Substitutions in a minibinder against a PIN domain-containing protein from Gemmatimonadota

Target sequence: MKLLLDINVLLDVLLRREPWDESAAHLLTRIERGEASGFVAGHTLTTIHYIVSRARDRQSAAAAISDLLRFLDVVPVEKVDFSQALVLPIDDFEDAVQGAAALKIGADYVVTRDEAGFRALSIPSVNPGEILSLL

Starting binder sequence: MSYREEIKRLGREHGVPASQYQAIVAWDRAVDEGVADNPRRQRVIYRAAVYARRDIVAALESEDFTDEQRAFREFLLEELDEAIADLEELMQ

Predicted starting complex, target first:
Amino acid sequence: MKLLLDINVLLDVLLRREPWDESAAHLLTRIERGEASGFVAGHTLTTIHYIVSRARDRQSAAAAISDLLRFLDVVPVEKVDFSQALVLPIDDFEDAVQGAAALKIGADYVVTRDEAGFRALSIPSVNPGEILSLL
Amino acid sequence: MSYREEIKRLGREHGVPASQYQAIVAWDRAVDEGVADNPRRQRVIYRAAVYARRDIVAALESEDFTDEQRAFREFLLEELDEAIADLEELMQ
């Protein structure tokens, strides 16, 4: 089962953002154990590094990226993916690029706590707590 | 090979997205593990089953499938309908 992880699910864990961090962390643990294939869009890794660097420090950001790369696959985001994102009916462009990445890999779910932001996508969305009931 | 493993294997073989069969797998596991009476789990699996059913019906109406690919999707519809009926009874 292929899961496209919304950047905010990853940030909830990395920055310990309550109350969402617990179910997100549980999901990442189960992905690390091989119970699903976790994917992250390539453009979000640089955004994660920037956000964690400013919230903590550069060493923490580098460690976070290294940890994510141990068990998450990275979706390369190419010119065609950006072009597709522009025509997706998703208001936020960064989310639209994540949606294009999900379509590119044939993701089974987009994992996000903002289902409404991805509702127009043909791929169903679920929050981390819900996907735990499906795994 | 277990029922759940066979469903997953056939899903991959026939090119079915996991979202279209995972509710069957999750419901069978919940029954086997004795956690089928959890209301939140029931609602999550029910929603996934209803969406999977809708998506399979749409695919059968819009795509060209081999006889085997069609037969497996029709089998999934039967399994989804059974799970939906069970869940609707429990959720009342």
């Amino acid at each position: 089962m292929k899961l496209l992880l919304d950047i905010n699910v990853l940030l909830d864990v990395l920055l310990r953002r309550e109350p969402w961090d617990e179910s997100a962390a549980h999901l990442l643990t189960r992905i690390e154990r091989g119970e699903a294939s976790g994917f992250v869009a390539g453009h979000t890794l640089t955004t994660i590094h920037y956000i964690v660097s400013r919230a903590r420090d550069r060493q923490s950001a580098a460690a976070a990226i290294s940890d994510l790369l141990r068990f998450l696959d990275v979706v390369p985001v190419e010119k065609v993916d950006f072009s597709q994102a522009l025509v997706l009916p998703i208001d936020d462009f960064e989310d639209a690029v994540q949606g294009a990445a999900a379509l590119k890999i044939g993701a089974d779910y987009v994992v996000t706590r903002d289902e409404a932001g991805f509702r127009a996508l043909s791929i169903p969305s679920v929050n981390p707590g819900e996907i735990l009931s499906l795994l | 090979m277990s029922y759940r493993e066979e469903i997953k294997r056939l899903g991959r073989e026939h090119g079915v997205p996991a979202s279209q069969y995972q509710a069957i797998v999750a419901w069978d596991r919940a029954v086997d593990e004795g956690v089928a009476d959890n209301p939140r789990r029931q609602r999550v699996i029910y929603r996934a089953a209803v969406y999977a059913r809708r998506d399979i019906v749409a695919a059968l109406e819009s795509e060209d499938f081999t006889d085997e690919q069609r037969a497996f999707r029709e089998f999934l519809l039967e399994e989804l309908d059974e799970a939906i009926a069970d869940l609707e009874e429990l959720m009342q």

All structures and binding effects described here are model predictions, and experiments might show something different.

1. The first mutant carried I45L in the binder's third helix, where Ile45 only grazed the target's Ser133 and Leu134. The substitution was strongly disfavored by the calculation, and the starting design remained the baseline. The mutant could not be placed reliably on the target. Such light contacts do not explain why moving a branch in the side chain cost so much.

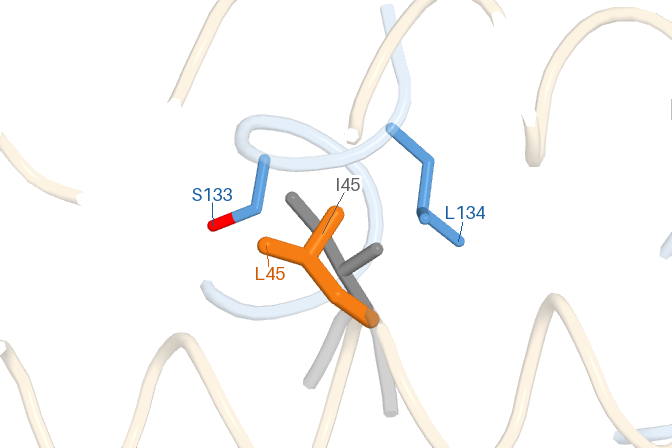
I45L beside the target's Ser133 and Leu134, with the old side chain in gray, the new one in orange and target residues in blue. The close-ups each come from a single predicted structure, whose polar contacts are dashed; the discussion ignores those that don't recur across predictions.

2. I45T put a smaller, polar residue at the same spot near the target's Ser133 and Leu134. This was expected to hurt badly and was dropped. Again no dependable bound structure emerged. Threonine shares isoleucine's branching close to the backbone, so that feature alone was apparently not enough.

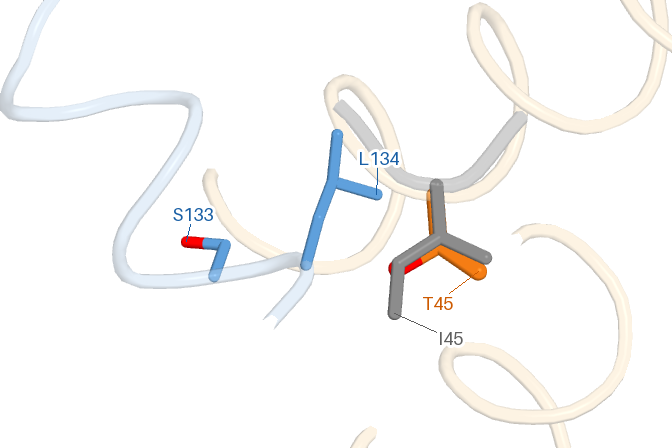
I45T laid onto the earlier design's pose, with the target's Ser133 and Leu134.

3. R47K changed a third-helix arginine that formed salt bridges with the target's Glu115 and Glu130. It was predicted to be beneficial and became the baseline. Lys47 kept both bridges, so the positive charge still matched this acidic patch. Its more compact charged tip may have fitted better, though the contacts themselves do not explain the gain.

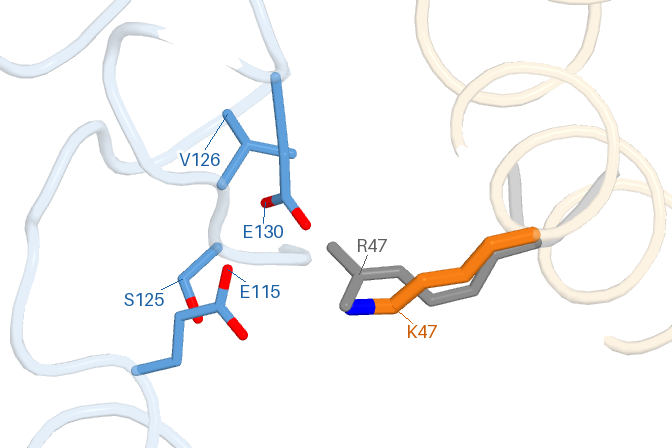
R47K with the target's Glu115, Ser125, Val126 and Glu130.

4. I45Y replaced the isoleucine that brushed the target's Ser133 and Leu134. The calculation favored it, and it was carried forward. Tyr45 lay against both residues, probably because its broad ring spanned a gap that isoleucine left open. Elsewhere, the binder's Arg29 gained a hydrogen bond to the Ser133 backbone, and the binder's Ser19 left the target's Tyr109 to take over from Ala18 in touching and hydrogen bonding to Asp108.

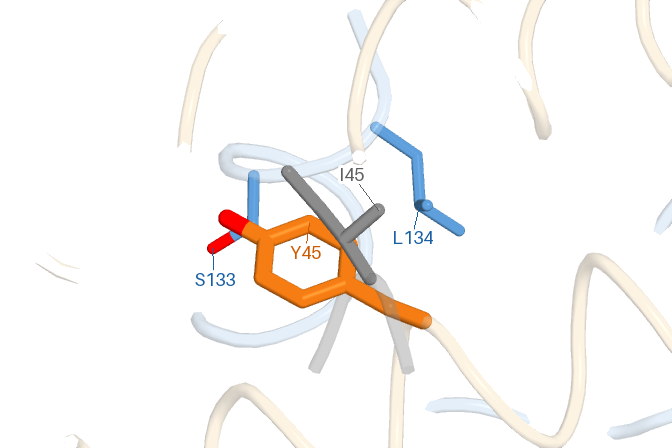
I45Y next to the target's Ser133 and Leu134.

5. R41H altered a third-helix residue that made only glancing contact with the target's Ser133. It was predicted to be strongly deleterious, leaving the baseline unchanged. His41 touched Ser133 just as lightly, so the contacts give no clear reason for the loss.

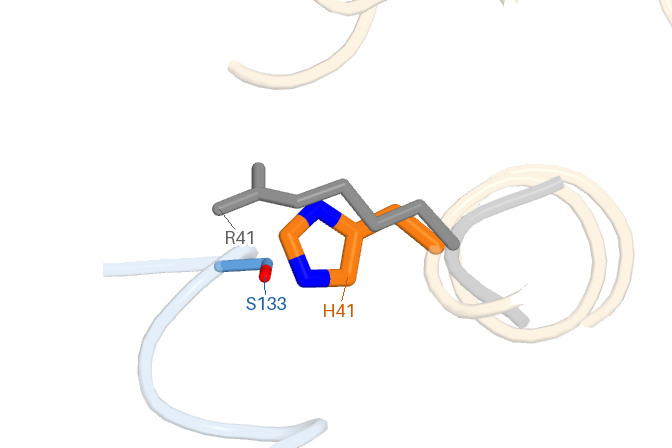
R41H and the target's Ser133.

6. In the binder's second helix, S19Q lengthened the serine that rested against the target's Asp108 and hydrogen bonded to it. This mutant was heavily disfavored and was set aside. Gln19 still touched Asp108 but made no hydrogen bond. The longer side chain probably carried its polar group past the place where a short hydroxyl fitted.

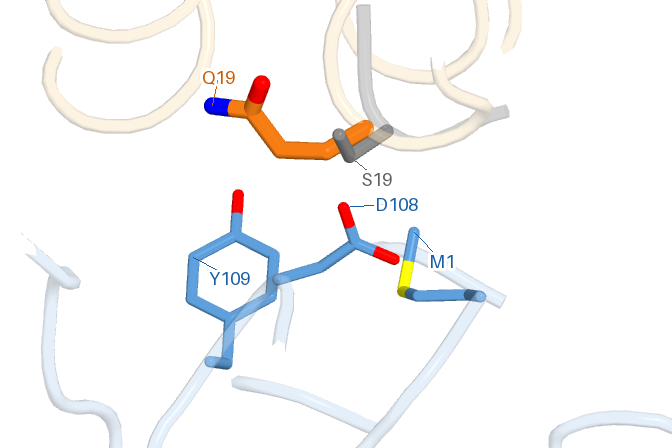
S19Q with the target's Met1, Asp108 and Tyr109.

7. A48F introduced a ring where the binder's Ala48, in the third helix, touched only the target's Leu134. It was expected to help and joined the baseline. Phe48 reached the target's Tyr109, Val126 and Glu130 as well as Leu134, suggesting that it filled a largely hydrophobic hollow left vacant by a methyl group. The binder's Ala18 regained its contact and backbone hydrogen bond with Asp108, Ser19 moved back from Asp108 to Tyr109, and Arg29 lost its bond to Ser133.

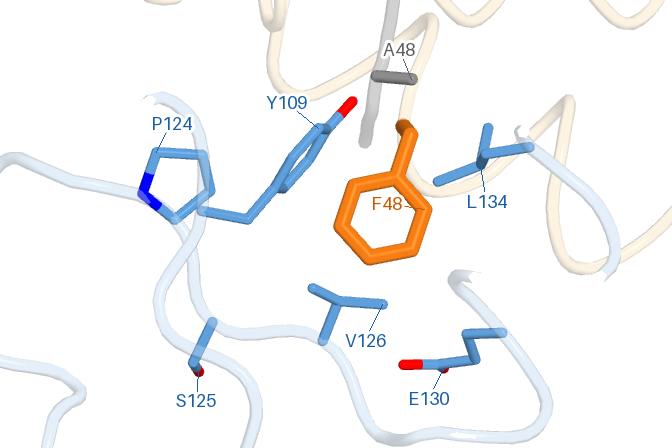
A48F among the target's Tyr109, Pro124, Ser125, Val126, Glu130 and Leu134.

8. Y45R replaced the tyrosine that by now lay against the target's Ser133 and hydrogen bonded to its backbone. The predicted effect was strongly deleterious, so Tyr45 stayed. Arg45 kept the hydrogen bond but not the packing. Although the binder's Arg41 moved against Ser133, its Ser19 lost contact with the target's Pro124, and Arg29 and Val44 lost interactions with Leu134. A flexible, charged chain seems to have been a poor substitute for a flat ring.

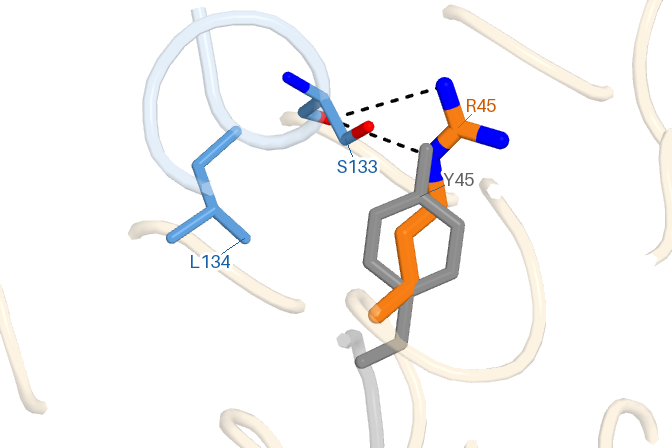
Y45R beside the target's Ser133 and Leu134.

9. This mutant combined K47L and F48Y. Lys47 had paired with the target's Glu115 and Glu130, while Phe48 sat among Tyr109, Val126, Glu130 and Leu134. Together they were expected to hurt severely, and neither was kept. No reliable bound arrangement was found. Leucine cannot form salt bridges, and tyrosine may have pushed a hydroxyl into nonpolar surroundings, but either substitution could have been responsible.

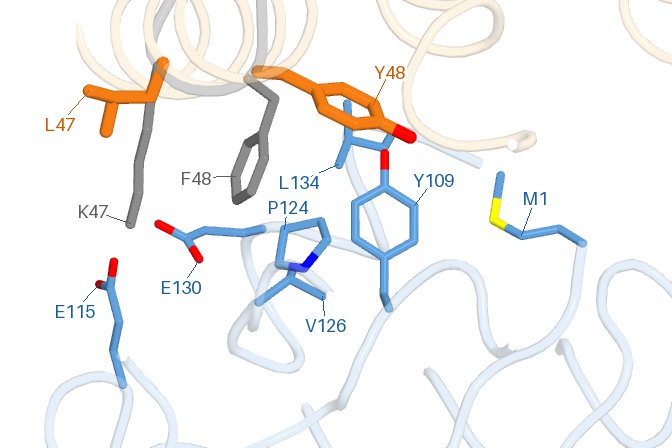
F48Y and K47L laid onto the earlier design's pose, with the target's Met1, Tyr109, Glu115, Pro124, Val126, Glu130 and Leu134.

10. R41D and Y51V were made together in the third helix, where Arg41 skimmed the target's Ser133 and Tyr51 hydrogen bonded to Glu115. The pair was favored by the calculation, and both entered the baseline. Asp41 formed a hydrogen bond with Ser133, while the binder's Tyr45 lost its bond to that residue's backbone. Val51 gave up Glu115 and only brushed the target's Pro124. A short carboxylate is a plausible partner for a serine, but the gain cannot be assigned to either substitution alone.

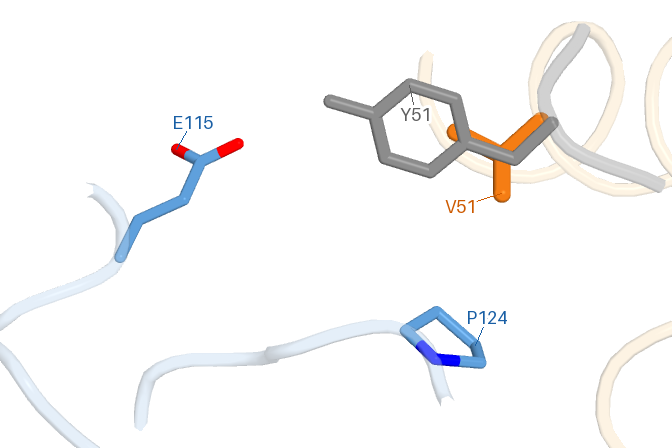
Y51V with the target's Glu115 and Pro124.

11. R29I and K47I exchanged positive residues for hydrophobic ones. In the second helix, Arg29 had hydrogen bonded to the backbone of the target's Leu134 and Leu135, and Lys47 had bridged Glu115 and Glu130. The combination was predicted to be highly deleterious and was discarded. The binder adopted a different pose, with Ile29 against the target's Pro89 and Ala120 and Ile47 without a consistent partner. Losing both polar anchors probably unseated it, though their separate contributions are unknown.

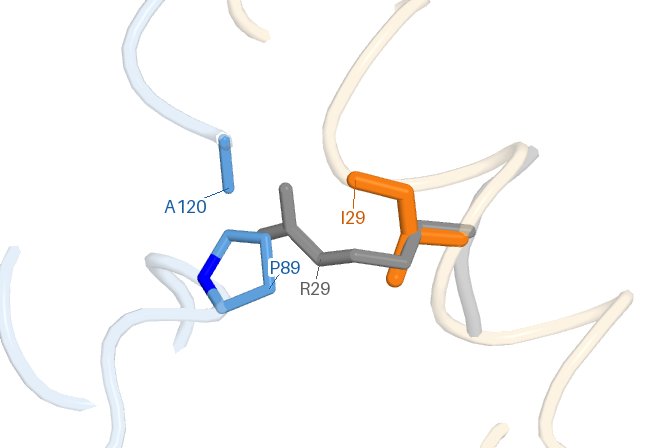
R29I near the target's Pro89 and Ala120, with the old binder laid onto the new pose.

12. A18Q and V44L enlarged a residue in each contacting helix. Ala18 had touched the target's Asp108 and made a backbone hydrogen bond to it, while Val44 nestled against Glu130, Ser133 and Leu134. The calculation strongly disfavored the pair, and the baseline stood. The pose shifted, leaving Gln18 just grazing the target's Met1 and Leu44 touching only Glu130. The binder's Arg29 lost its bond to Leu134, and Phe48 lost contact with Glu130. Extra bulk at one or both sites may have prevented a close approach.

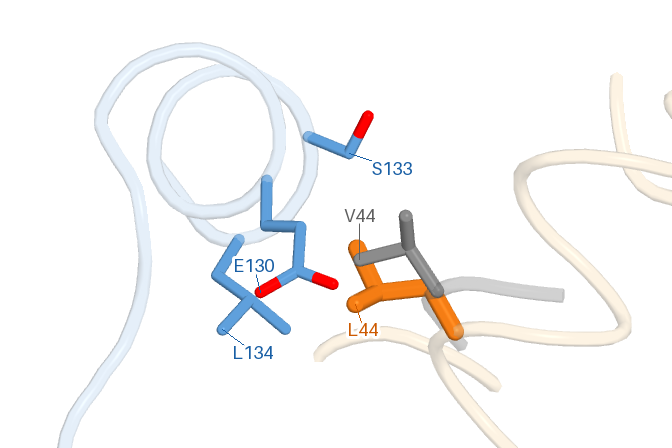
V44L with the target's Glu130, Ser133 and Leu134.

13. F48L tested an aliphatic side chain where phenylalanine contacted the target's Tyr109, Val126, Glu130 and Leu134. It was expected to hurt a great deal and was not adopted. Leu48 reached only Val126 and Leu134, and the binder's Val44 lost Leu134. Closer contact of the binder's Lys47 with Glu130 and Val51 with Pro124 did not compensate. The hollow apparently called for the ring's size and shape as well as its hydrophobicity.

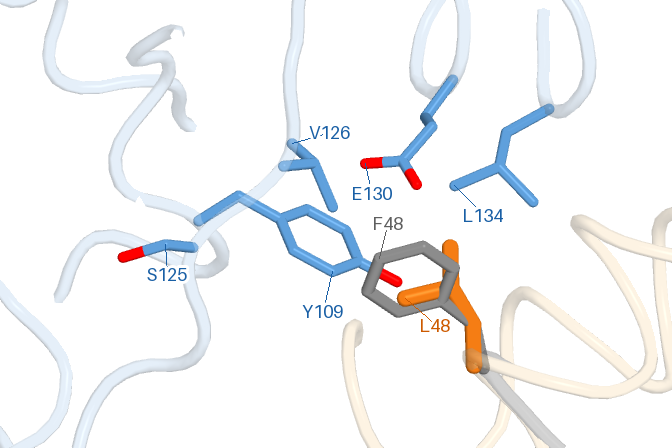
F48L among the target's Tyr109, Ser125, Val126, Glu130 and Leu134.

14. A26V added bulk to a second-helix alanine lying against the target's Leu134. It was predicted to be deleterious, though less so than the earlier losses, and Ala26 stayed. Val26 still touched Leu134, but the binder's Arg29 lost its bond to that residue's backbone and Tyr45 lost contact with Ser133. The added methyl groups may have nudged the end of the target chain away.

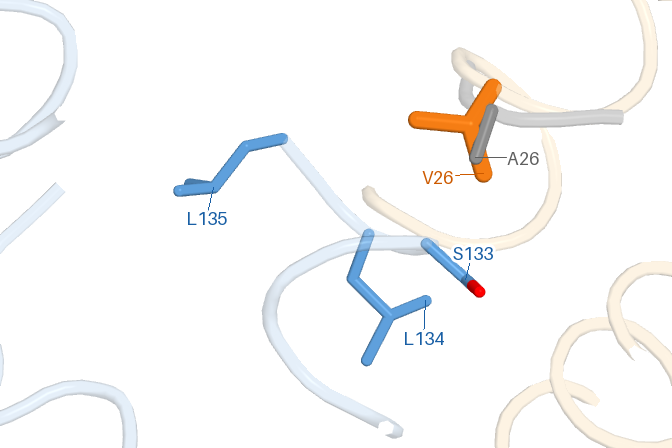
A26V beside the target's Ser133, Leu134 and Leu135.

15. F48A restored the original alanine, removing the ring from among the target's Tyr109, Val126, Glu130 and Leu134. The reversion was strongly disfavored, so Phe48 remained. The model found no convincing placement, consistent with the ring being a major anchor. Earlier designs had docked with Ala48, so the substitutions at 41 and 51 may have made the binder more dependent on it.

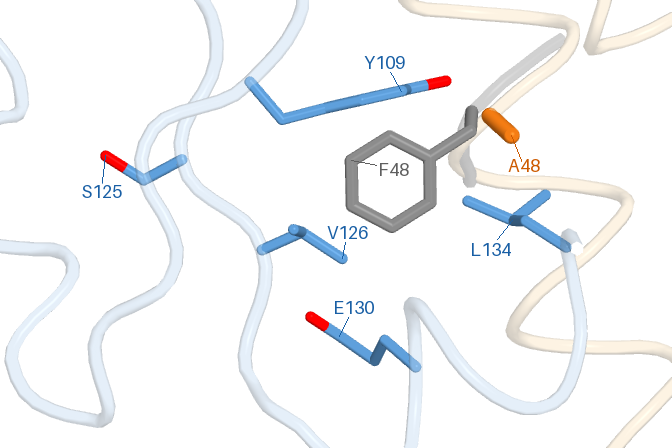
F48A laid onto the earlier design's pose, with the target's Tyr109, Ser125, Val126, Glu130 and Leu134.

16. Y45W enlarged the aromatic residue resting on the target's Ser133. It was predicted to be neutral, and the baseline kept tyrosine. Trp45 hydrogen bonded to the Ser133 backbone, while the binder's Arg29 lost its bond to Leu134. These changes may have offset each other, and the site appeared to accept either ring.

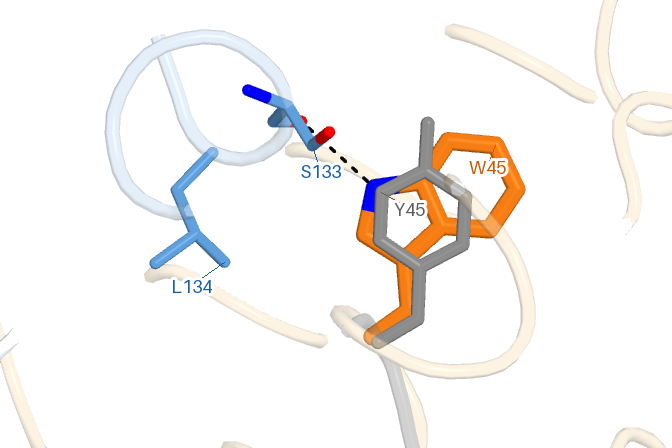
Y45W next to the target's Ser133 and Leu134.

17. S19K placed a long, positive side chain where Ser19 now sat against the target's Tyr109 and Pro124. It was expected to hurt sharply and was left out. No trustworthy complex was obtained, even though the target's Asp108 offered an opposite charge nearby. Together with the glutamine result, this suggested too little room for a long residue.

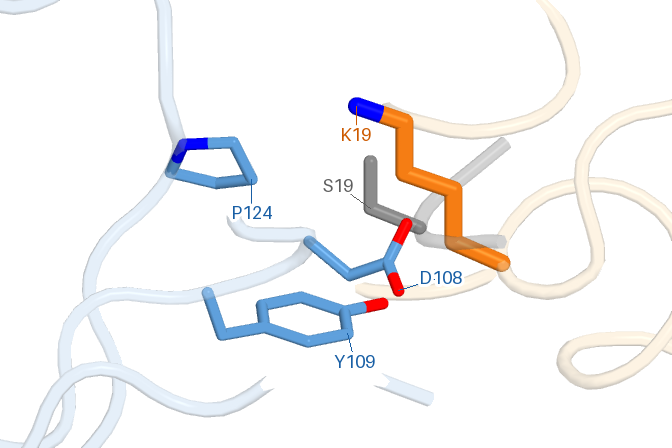
S19K with the target's Asp108, Tyr109 and Pro124.

18. A23V enlarged a second-helix alanine that only just reached the target's Leu134. The calculation was indifferent to it, and the baseline did not change. Val23 made fuller contact with Leu134, but the binder's Arg29 lost its bond to that residue's backbone, perhaps cancelling any benefit.

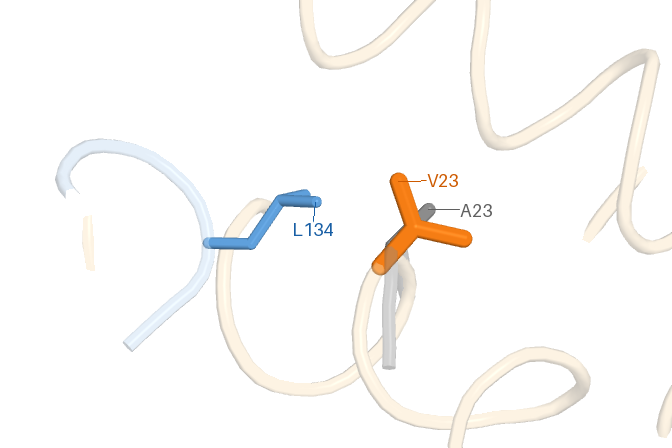
A23V and the target's Leu134.

The best design was the baseline from mutant 10, carrying R41D, I45Y, R47K, A48F and Y51V. The calculation favored it by a wide margin over the start and gave a confident interface.

Final binder sequence: MSYREEIKRLGREHGVPASQYQAIVAWDRAVDEGVADNPRDQRVYYKFAVVARRDIVAALESEDFTDEQRAFREFLLEELDEAIADLEELMQ

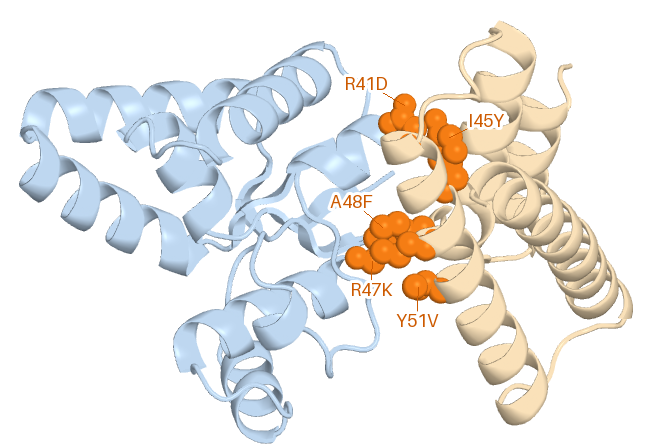
The whole final complex, with the target in pale blue, the binder in pale orange and the side chains that differ from the start as orange spheres.

For this target, the predictions favor a binder whose second and third helices surround Leu134 and its neighbors. The best-supported anchor was phenylalanine at binder position 48, set among the target's Tyr109, Val126, Glu130 and Leu134, where leucine and alanine did much worse. Position 45 preferred tyrosine or tryptophan beside the target's Ser133, and leucine, threonine and arginine are best avoided there.

Around that core, the models favor a positive residue at binder position 47 facing the target's Glu115 and Glu130, with lysine ahead of arginine. The binder's Arg29 held the backbone of the target's Leu134 and Leu135, and its Gln22, never varied, touched Met1 and Leu134 and hydrogen bonded to the latter's backbone. Hydrophobic replacements at 29 and 47 were disfavored, though tested only in double mutants. Asp41, bonded to the target's Ser133, was favored together with Val51, whereas histidine at 41 was strongly disfavored.

Where the binder approaches closely, the predictions favor small side chains: serine at 19 by the target's Tyr109 and Pro124, alanine at 26 by Leu134 and, on weaker evidence, alanine at 18 by Asp108 and valine at 44 by Glu130, Ser133 and Leu134. Added bulk at these positions is expected to hurt, while position 23 tolerated valine without a predicted gain.